# Thioredoxin fold domain-containing protein: a binder, step by step

The target is a thioredoxin fold domain-containing protein from Bacteroidales.

Target sequence: MEQFAEKIGFILEQDTSFHFKGNRPAVVDFNATWCGPCRKLAPILDELAKQFKGKVDFYSVDVDKNKPLAQALQVRSVPFLVFFPKKGTPKTLTGLYPKEVIAKKINEILLGK

Starting binder: LREQLRLLRDPAFPADRLAATARELVREFARRAGDTELARMHVANFAEMIDELADEKRRGKGPDTSKLANGLEFHLLN

Folding the sequences together gives this model.
């Protein structure tokens, strides 16, 4: 997964609309090194990144290294997934879920299925 | 809470007091978070970290407590 801050920056501080600069919908995984459940989610997201390659981009954000972004998105628990469609309001999912549950969310929220 | 979190990061803080202080902070996290599966997973993970760090400190290893302190701070001060 690529680092979200390198691609998007802090657009959200300047605008209440979610302006996503990527060409595709994205999933952003907010996590931390002290987070046991986050370590379990990481391989699931790696598999999903391969499954949705070319359709959905995946990013990882460490909340201890990216406090302004985590605060702007009001991340209060991890793992915290944010689904950024090309247009519209991002949706969120907190906690650890099976690959199939997350894949269903990606299809429904980001790919219109 | 800020004072307790600062003490967790202090290299001179004794091992048995480290464990007791960290467990108090975990109890406060659990009280605020409620009884969810995710909260229980975090509690178990913190408890394991506390045991490892306290044991290392008793053995004079000077462990890095920053992950434990960062995790408790995230949940309690954010």
């Amino acid at each position: 997964m690529e680092q979200f801050a390198e691609k998007i920056g802090f657009i959200l501080e300047q605008d209440t609309s979610f302006h996503f600069k990527g060409n595709r919908p994205a999933v952003v995984d907010f996590n931390a090194t002290w987070c046991g459940p986050c370590r379990k989610l990481a391989p699931i997201l790696d598999e999903l990144a391969k499954q949705f390659k070319g359709k959905v981009d995946f990013y990882s954000v460490d909340v201890d290294k990216n406090k302004p972004l985590a605060q702007a998105l009001q991340v209060r628990s991890v793992p915290f997934l944010v689904f950024f469609p090309k247009k519209g309001t991002p949706k969120t999912l907190t906690g650890l879920y099976p690959k199939e549950v997350i894949a269903k969310k990606i299809n429904e929220i980001l790919l219109g299925k | 809470l800020r004072e307790q979190l600062r003490l967790l990061r202090d290299p001179a803080f004794p091992a048995d007091r480290l464990a007791a202080t960290a467990r108090e902070l975990v109890r406060e996290f659990a009280r605020r978070a409620g009884d969810t599966e995710l909260a229980r997973m975090h509690v178990a993970n913190f408890a394991e970290m506390i045991d490892e760090l306290a044991d290392e400190k008793r053995r004079g290893k000077g462990p890095d407590t920053s992950k434990l302190a960062n995790g408790l701070e995230f949940h309690l001060l954010n």

Every structure here is a model, and every ranking is a prediction computed from modelled interfaces, not a laboratory measurement.

## Step 1: L38A and F74R

Two mutations arrive together. In the starting design, the binder's L38, on helix 3, rests against P37 and G95 of the target. F74, on helix 4, covers more ground, touching the target's W34, V63, V75, R76 and S77. L38A trims a greasy side chain to a stub, and F74R swaps an aromatic ring for a long, charged chain.

The double mutant ranks far worse than the starting design, which remains the best design so far. The model does not place either new side chain reliably, so there are no new contacts to read. A likely reason is the loss of nonpolar surface at both positions, but the pair cannot be split into separate effects.

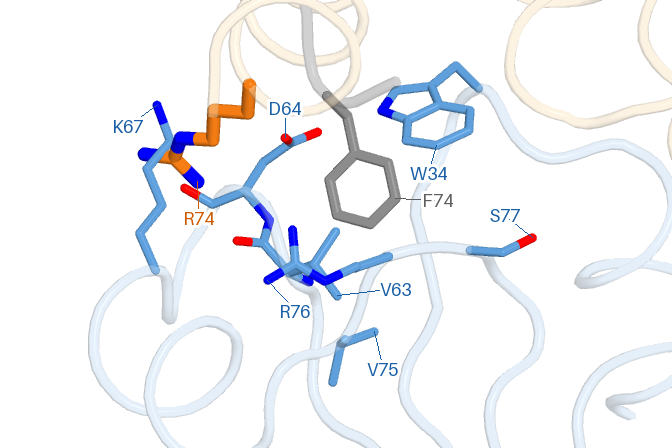
F74R beside the target's W34, V63, D64, K67, V75, R76 and S77, with the old side chain in gray, the new one in orange and the target's residues in blue. Here and below, any dashes link polar atoms that lie close in one sampled model; some don't hold up in repeat predictions, and the text doesn't count them.

## Step 2: F46M

F46 sits on helix 3 of the binder, where its ring lies against the target's W34. The mutation to methionine keeps the side chain nonpolar but replaces a flat ring with a flexible chain.

This change ranks far worse, and F46 stays. The model gives no trustworthy position for M46. Perhaps an aromatic partner simply suits the aromatic W34 better than a flexible chain does.

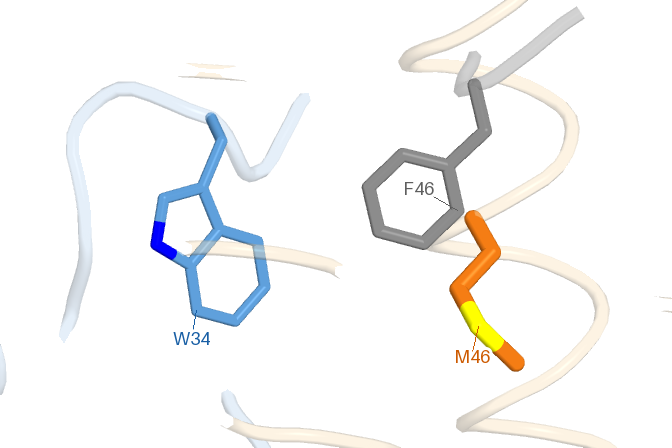
F46M next to the target's W34.

## Step 3: N70L

On helix 4, the binder's N70 touches D64, an acidic residue of the target. N70L puts a greasy side chain of similar size in place of a polar one.

Again the prediction is far worse than the best design so far, so N70 is kept. L70 still touches D64, and the binder's M41 picks up the target's L96. Elsewhere, though, F46 loses its contact with W34, and N78 loses its hydrogen bond to the backbone of V75. A nonpolar side chain facing a charged one is probably a poor match.

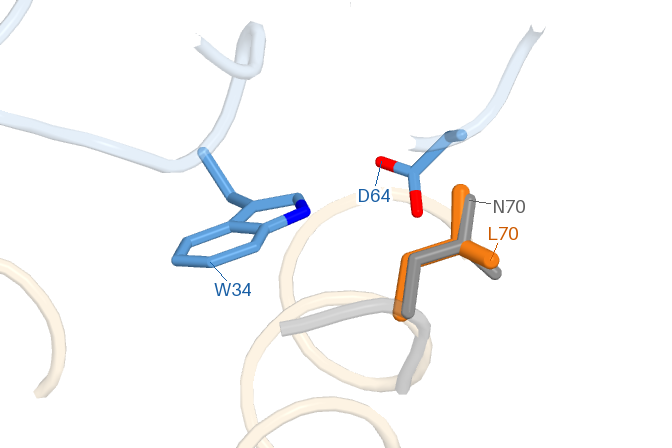
N70L near the target's W34 and D64.

## Step 4: L38Y and M41K

Both mutations are on helix 3. L38 touches the target's P37 and G95, and its neighbor M41 also touches P37. L38Y brings in a larger aromatic side chain with a polar hydroxyl, while M41K adds a positive charge.

Together they rank far worse, and neither is carried forward. Y38 abandons P37 and G95 for S77, and forms a hydrogen bond to the backbone of V78. K41 still touches P37. Meanwhile the binder's H42 loses its packing against V78, and N45 its hydrogen bond to the target's R39. The bulk of tyrosine may disturb its surroundings, but the step cannot say which mutation does the harm.

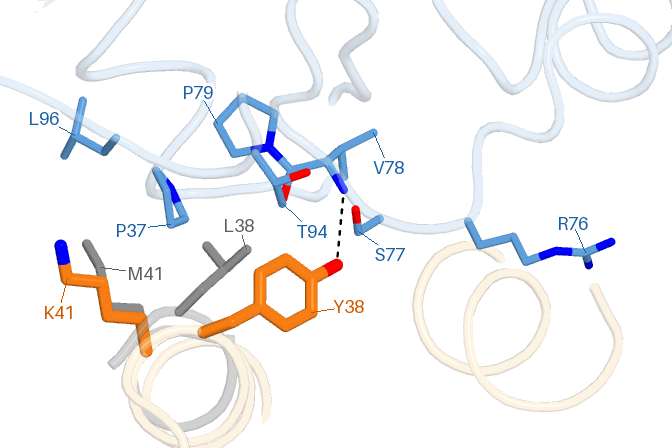
L38Y and M41K around the target's P37, R76, S77, V78, P79, T94 and L96.

## Step 5: F13L

F13 lies in a loop of the binder and has no steady contact with the target. F13L exchanges one nonpolar side chain for a smaller one.

The variant ranks about level with the best design so far, which is left unchanged. L13 makes no steady contact with the target either, so a small effect is what one would expect from a residue away from the interface.

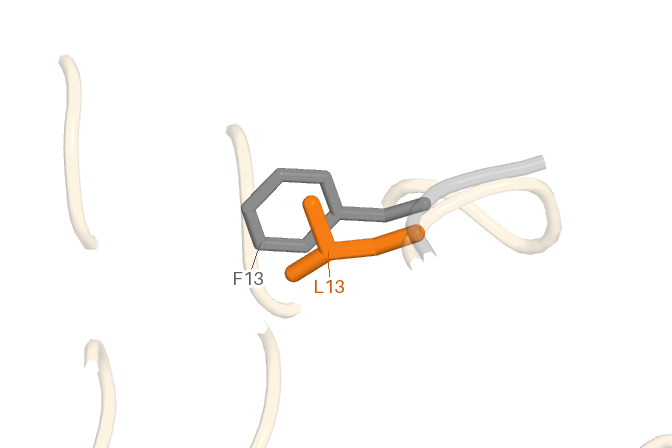
F13L in its loop, with no target residue close enough to be drawn.

## Step 6: N70Y

Position 70 comes up again, still with N70 touching the target's D64. This time the replacement is tyrosine, which is much larger and aromatic but carries a hydroxyl group.

The result is far worse, so N70 stays once more. Y70 keeps the contact with D64, and the binder's M41 gains contacts with K40 and L96 of the target. Extra contacts evidently do not guarantee a better prediction. As with leucine, a largely nonpolar side chain may be a poor match for an acidic neighbor.

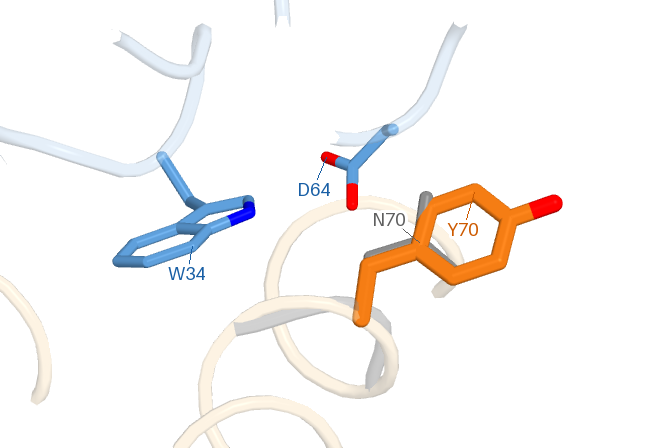
N70Y near the target's W34 and D64.

## Step 7: N45D

N45, on helix 3 of the binder, makes two hydrogen bonds to the target: one to the backbone of W34 and one to R39. N45D leaves the size almost unchanged but turns a neutral side chain into a negatively charged one.

The mutant ranks better, and it becomes the best design so far; later steps build on D45. The new aspartate forms a hydrogen bond to the backbone of G36 in place of the two earlier ones. On helix 4, the binder's E73 gains a salt bridge with the target's K67, while the binder's own K67 loses its packing against T33. A negative charge may suit this part of the target, where the basic R39 and K40 lie nearby.

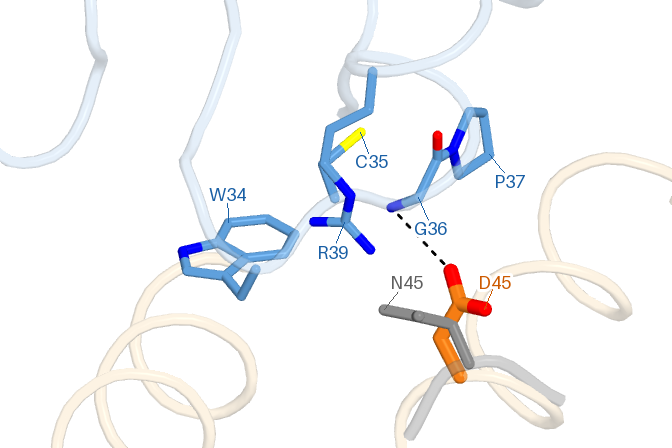
N45D with the target's W34, C35, G36, P37 and R39.

## Step 8: F74L and N78Q

In the new best design, F74 touches the target's W34, V63, V75, R76, S77 and V78. N78, in the loop at the binder's C-terminal end, only grazes V75 and R76. F74L removes the ring, and N78Q lengthens a polar side chain.

The combination ranks far worse and is dropped. L74 no longer reaches V63 or V75, and Q78 makes only slight contact with R76. The binder's M41 and M49 gain contacts with K40 and W34 respectively, but H42 loses V78, and the binder's R9 now sits near the target's K67, which has the same charge. The smaller side chain at 74 probably fills less of its nonpolar surroundings, though N78Q's share is unknown.

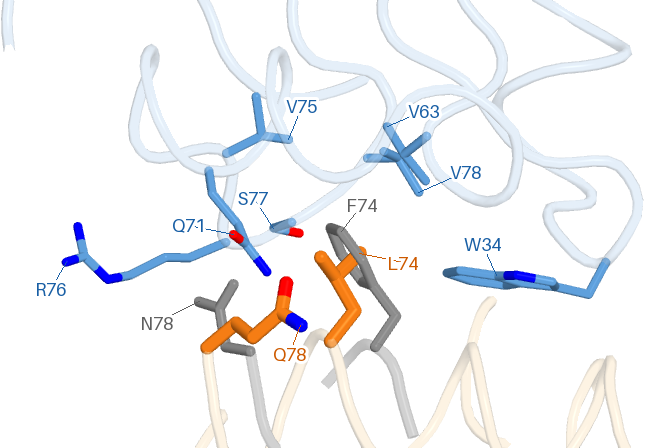
F74L and N78Q among the target's W34, V63, Q71, V75, R76, S77 and V78.

## Step 9: L38M

Here L38, in contact with the target's P37 and G95, becomes methionine with nothing else altered. Both side chains are nonpolar and of similar size, but methionine is more flexible.

Even this mild substitution ranks far worse, and L38 is retained. M38 keeps P37 and G95 and adds L96, while the binder's M49 gains W34. The contacts therefore do not explain the result.

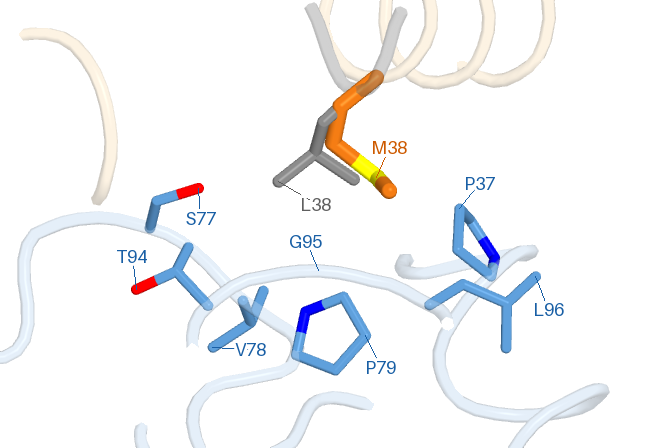
L38M beside the target's P37, S77, V78, P79, T94, G95 and L96.

## Step 10: G71M and F74I

G71, on helix 4 of the binder, lies just within reach of the target's W34. One helical turn further along, F74 has its broad set of contacts, from W34 to V78. G71M adds a long side chain where there was none, and F74I replaces the ring with a smaller, branched side chain.

The pair ranks far worse, leaving G71 and F74 in place. Neither new residue is positioned with confidence. Added bulk at 71 and the missing ring at 74 are both plausible causes, and this step cannot separate them.

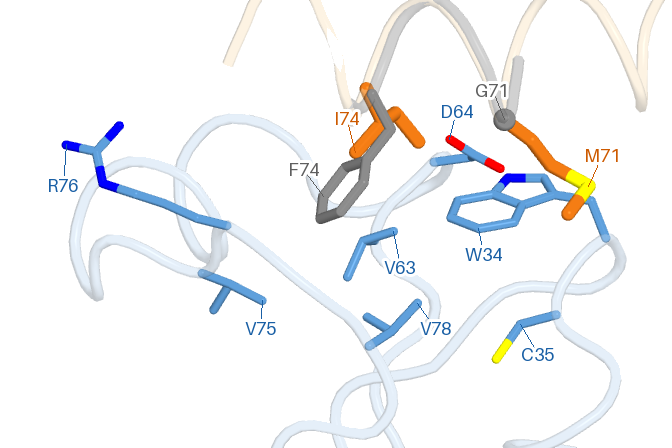
F74I and G71M, laid onto the earlier design's pose, with the target's W34, C35, V63, D64, V75, R76 and V78.

## Step 11: L38Q

The residue at 38 changes alone again, from a leucine touching the target's P37 and G95 to glutamine, which is polar and a little longer.

It ranks far worse than the best design so far, so leucine stays. The modelled position of Q38 is too uncertain to interpret. A polar side chain is likely a poor fit beside a proline and a glycine that offer it mostly nonpolar surface.

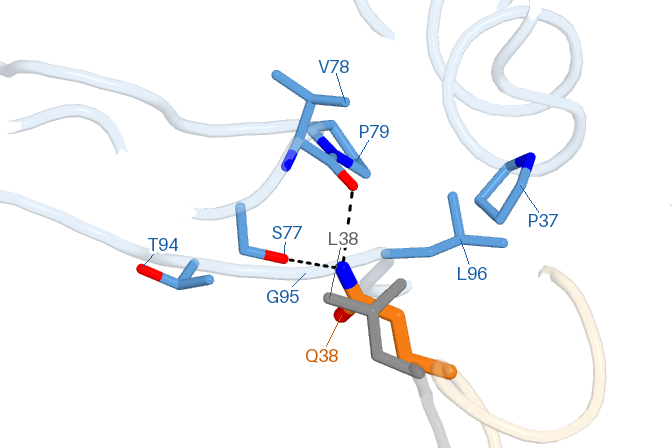
L38Q beside the target's P37, S77, V78, P79, T94, G95 and L96.

## Step 12: L38M and K67Q

L38M returns, now with a partner. L38 has its usual contacts with P37 and G95, while the binder's K67, on helix 4, only skims the target's T33 and W34. K67Q removes a positive charge.

This version, too, ranks far worse and is set aside. M38 again adds L96 to P37 and G95, Q67 settles against T33, and M49 gains W34, but H42 loses V78. Since L38M alone already fares this badly, the step says little about K67Q.

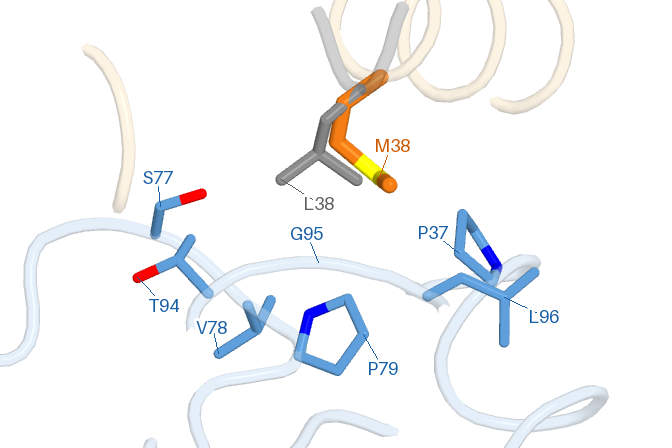
L38M, one of this step's two mutations, beside the target's P37, S77, V78, P79, T94, G95 and L96.

## Step 13: N70R

N70 still touches the target's D64. Arginine is longer and positively charged, so on paper it should suit an acidic partner.

Nevertheless, N70R ranks worse, and asparagine is kept. R70 does form a salt bridge with D64, along with a hydrogen bond to T33. However, the salt bridge between the binder's E73 and the target's K67 disappears, and that loss may offset the gain.

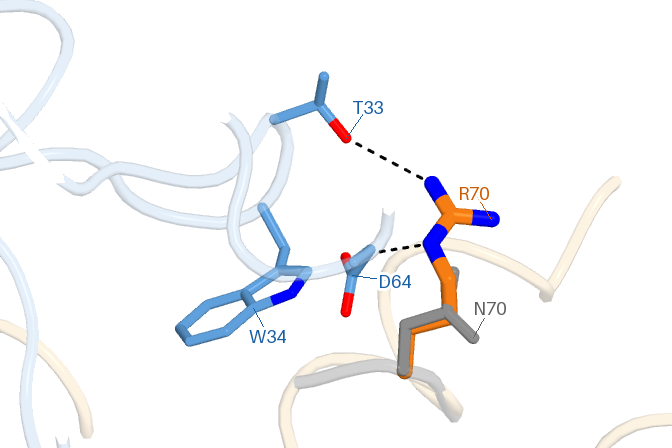
N70R with the target's T33, W34 and D64.

## Step 14: L38A and M49E

L38, against the target's P37 and G95, is cut back to alanine. At the same time M49, further along helix 3 and only lightly touching W34, becomes a negatively charged glutamate.

The double mutant ranks far worse, and neither mutation is kept. Neither side chain has a dependable modelled position. Lost nonpolar surface at 38 is a reasonable suspect, but M49E may contribute as well.

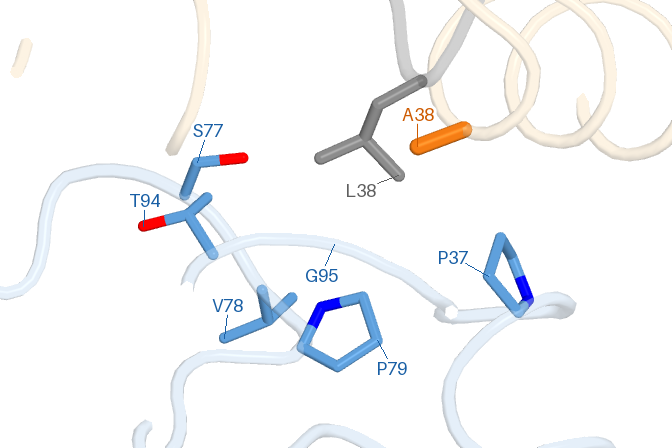
L38A, one of this step's two mutations, beside the target's P37, S77, V78, P79, T94 and G95.

## Step 15: H42A

The binder's H42, on helix 3, touches P37 and V78 of the target, and its side chain forms a hydrogen bond to the backbone of V78. H42A leaves only a small methyl group.

The prediction is far worse, so histidine remains. A42 has no steady contact with the target. Alanine can neither make the hydrogen bond nor fill the same space, which probably accounts for the drop.

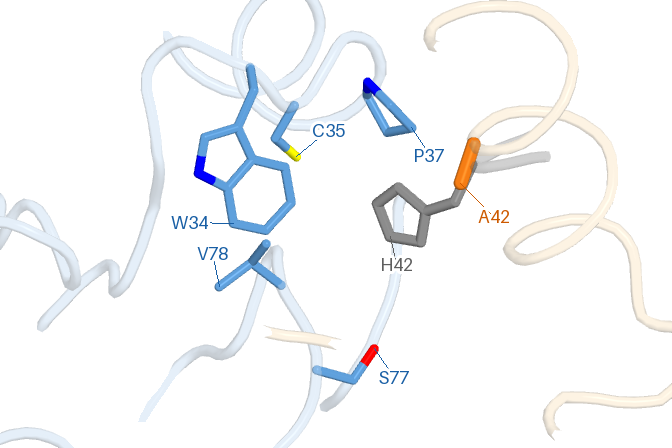
H42A near the target's W34, C35, P37, S77 and V78.

## Step 16: H75F and N78Q

H75, near the end of helix 4, rests on the target's W34, while N78 in the loop beyond only grazes V75 and R76. H75F introduces a fully nonpolar ring, and N78Q lengthens the polar side chain at 78.

Together they rank better, and both are carried forward. F75 keeps W34 and adds S77, while Q78 now packs against R76 and forms a hydrogen bond to its backbone. A nonpolar ring may suit W34, and the longer amide may reach R76 more easily, but the gain belongs to the pair.

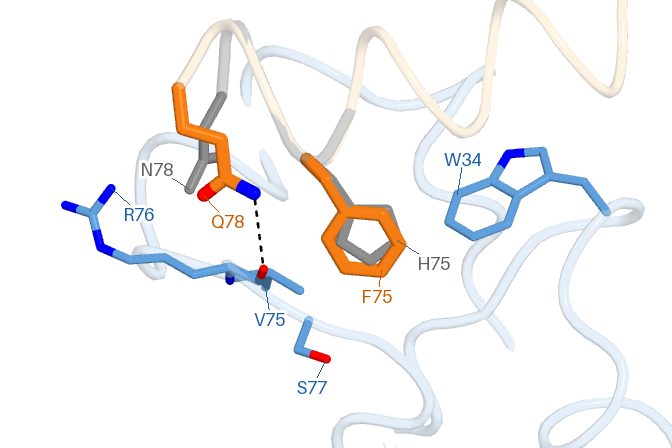
H75F and N78Q with the target's W34, V75, R76 and S77.

## The final design

The overall best design carries N45D, H75F and N78Q, and is predicted to rank far better than the starting design.

Final binder: LREQLRLLRDPAFPADRLAATARELVREFARRAGDTELARMHVADFAEMIDELADEKRRGKGPDTSKLANGLEFFLLQ

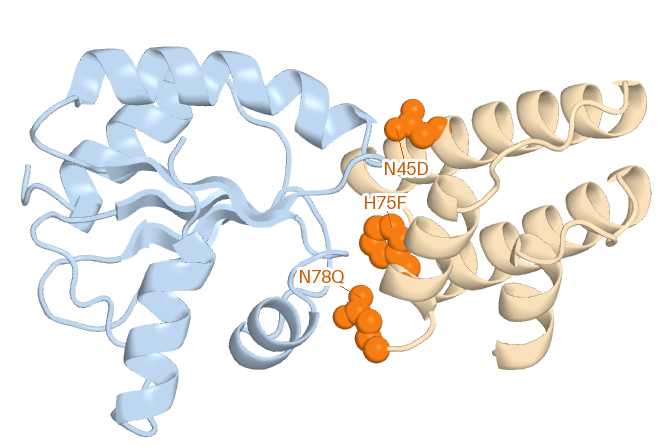
The whole final complex, with the target in pale blue, the binder in pale orange and the side chains that differ from the start as orange spheres.

## What this target wants from a binder

The predictions favor a nonpolar core on helices 3 and 4. Position 38 wants leucine, beside the target's P37 and G95: methionine and glutamine each rank far worse alone, and alanine and tyrosine do so in company. Positions 46 and 74 favor phenylalanine near W34. The evidence at 46 is a single methionine variant, and at 74 every replacement came with another mutation.

Polar groups matter around that core. Histidine at 42 combines packing with a hydrogen bond to V78's backbone, and alanine loses both. Aspartate at 45 is favored over asparagine. At 70, asparagine beats leucine, tyrosine and even arginine, so a matching charge for D64 is not enough. Phenylalanine at 75 and glutamine at 78 are favored as a pair; glutamine also appeared in a far worse combination with F74L, so its own value remains open.

What to avoid, then, is shrinking or adding polarity at 38, losing the rings at 46 and 74, and placing greasy side chains against D64. Contacts alone are an imperfect guide: L38M gains some and still ranks far worse.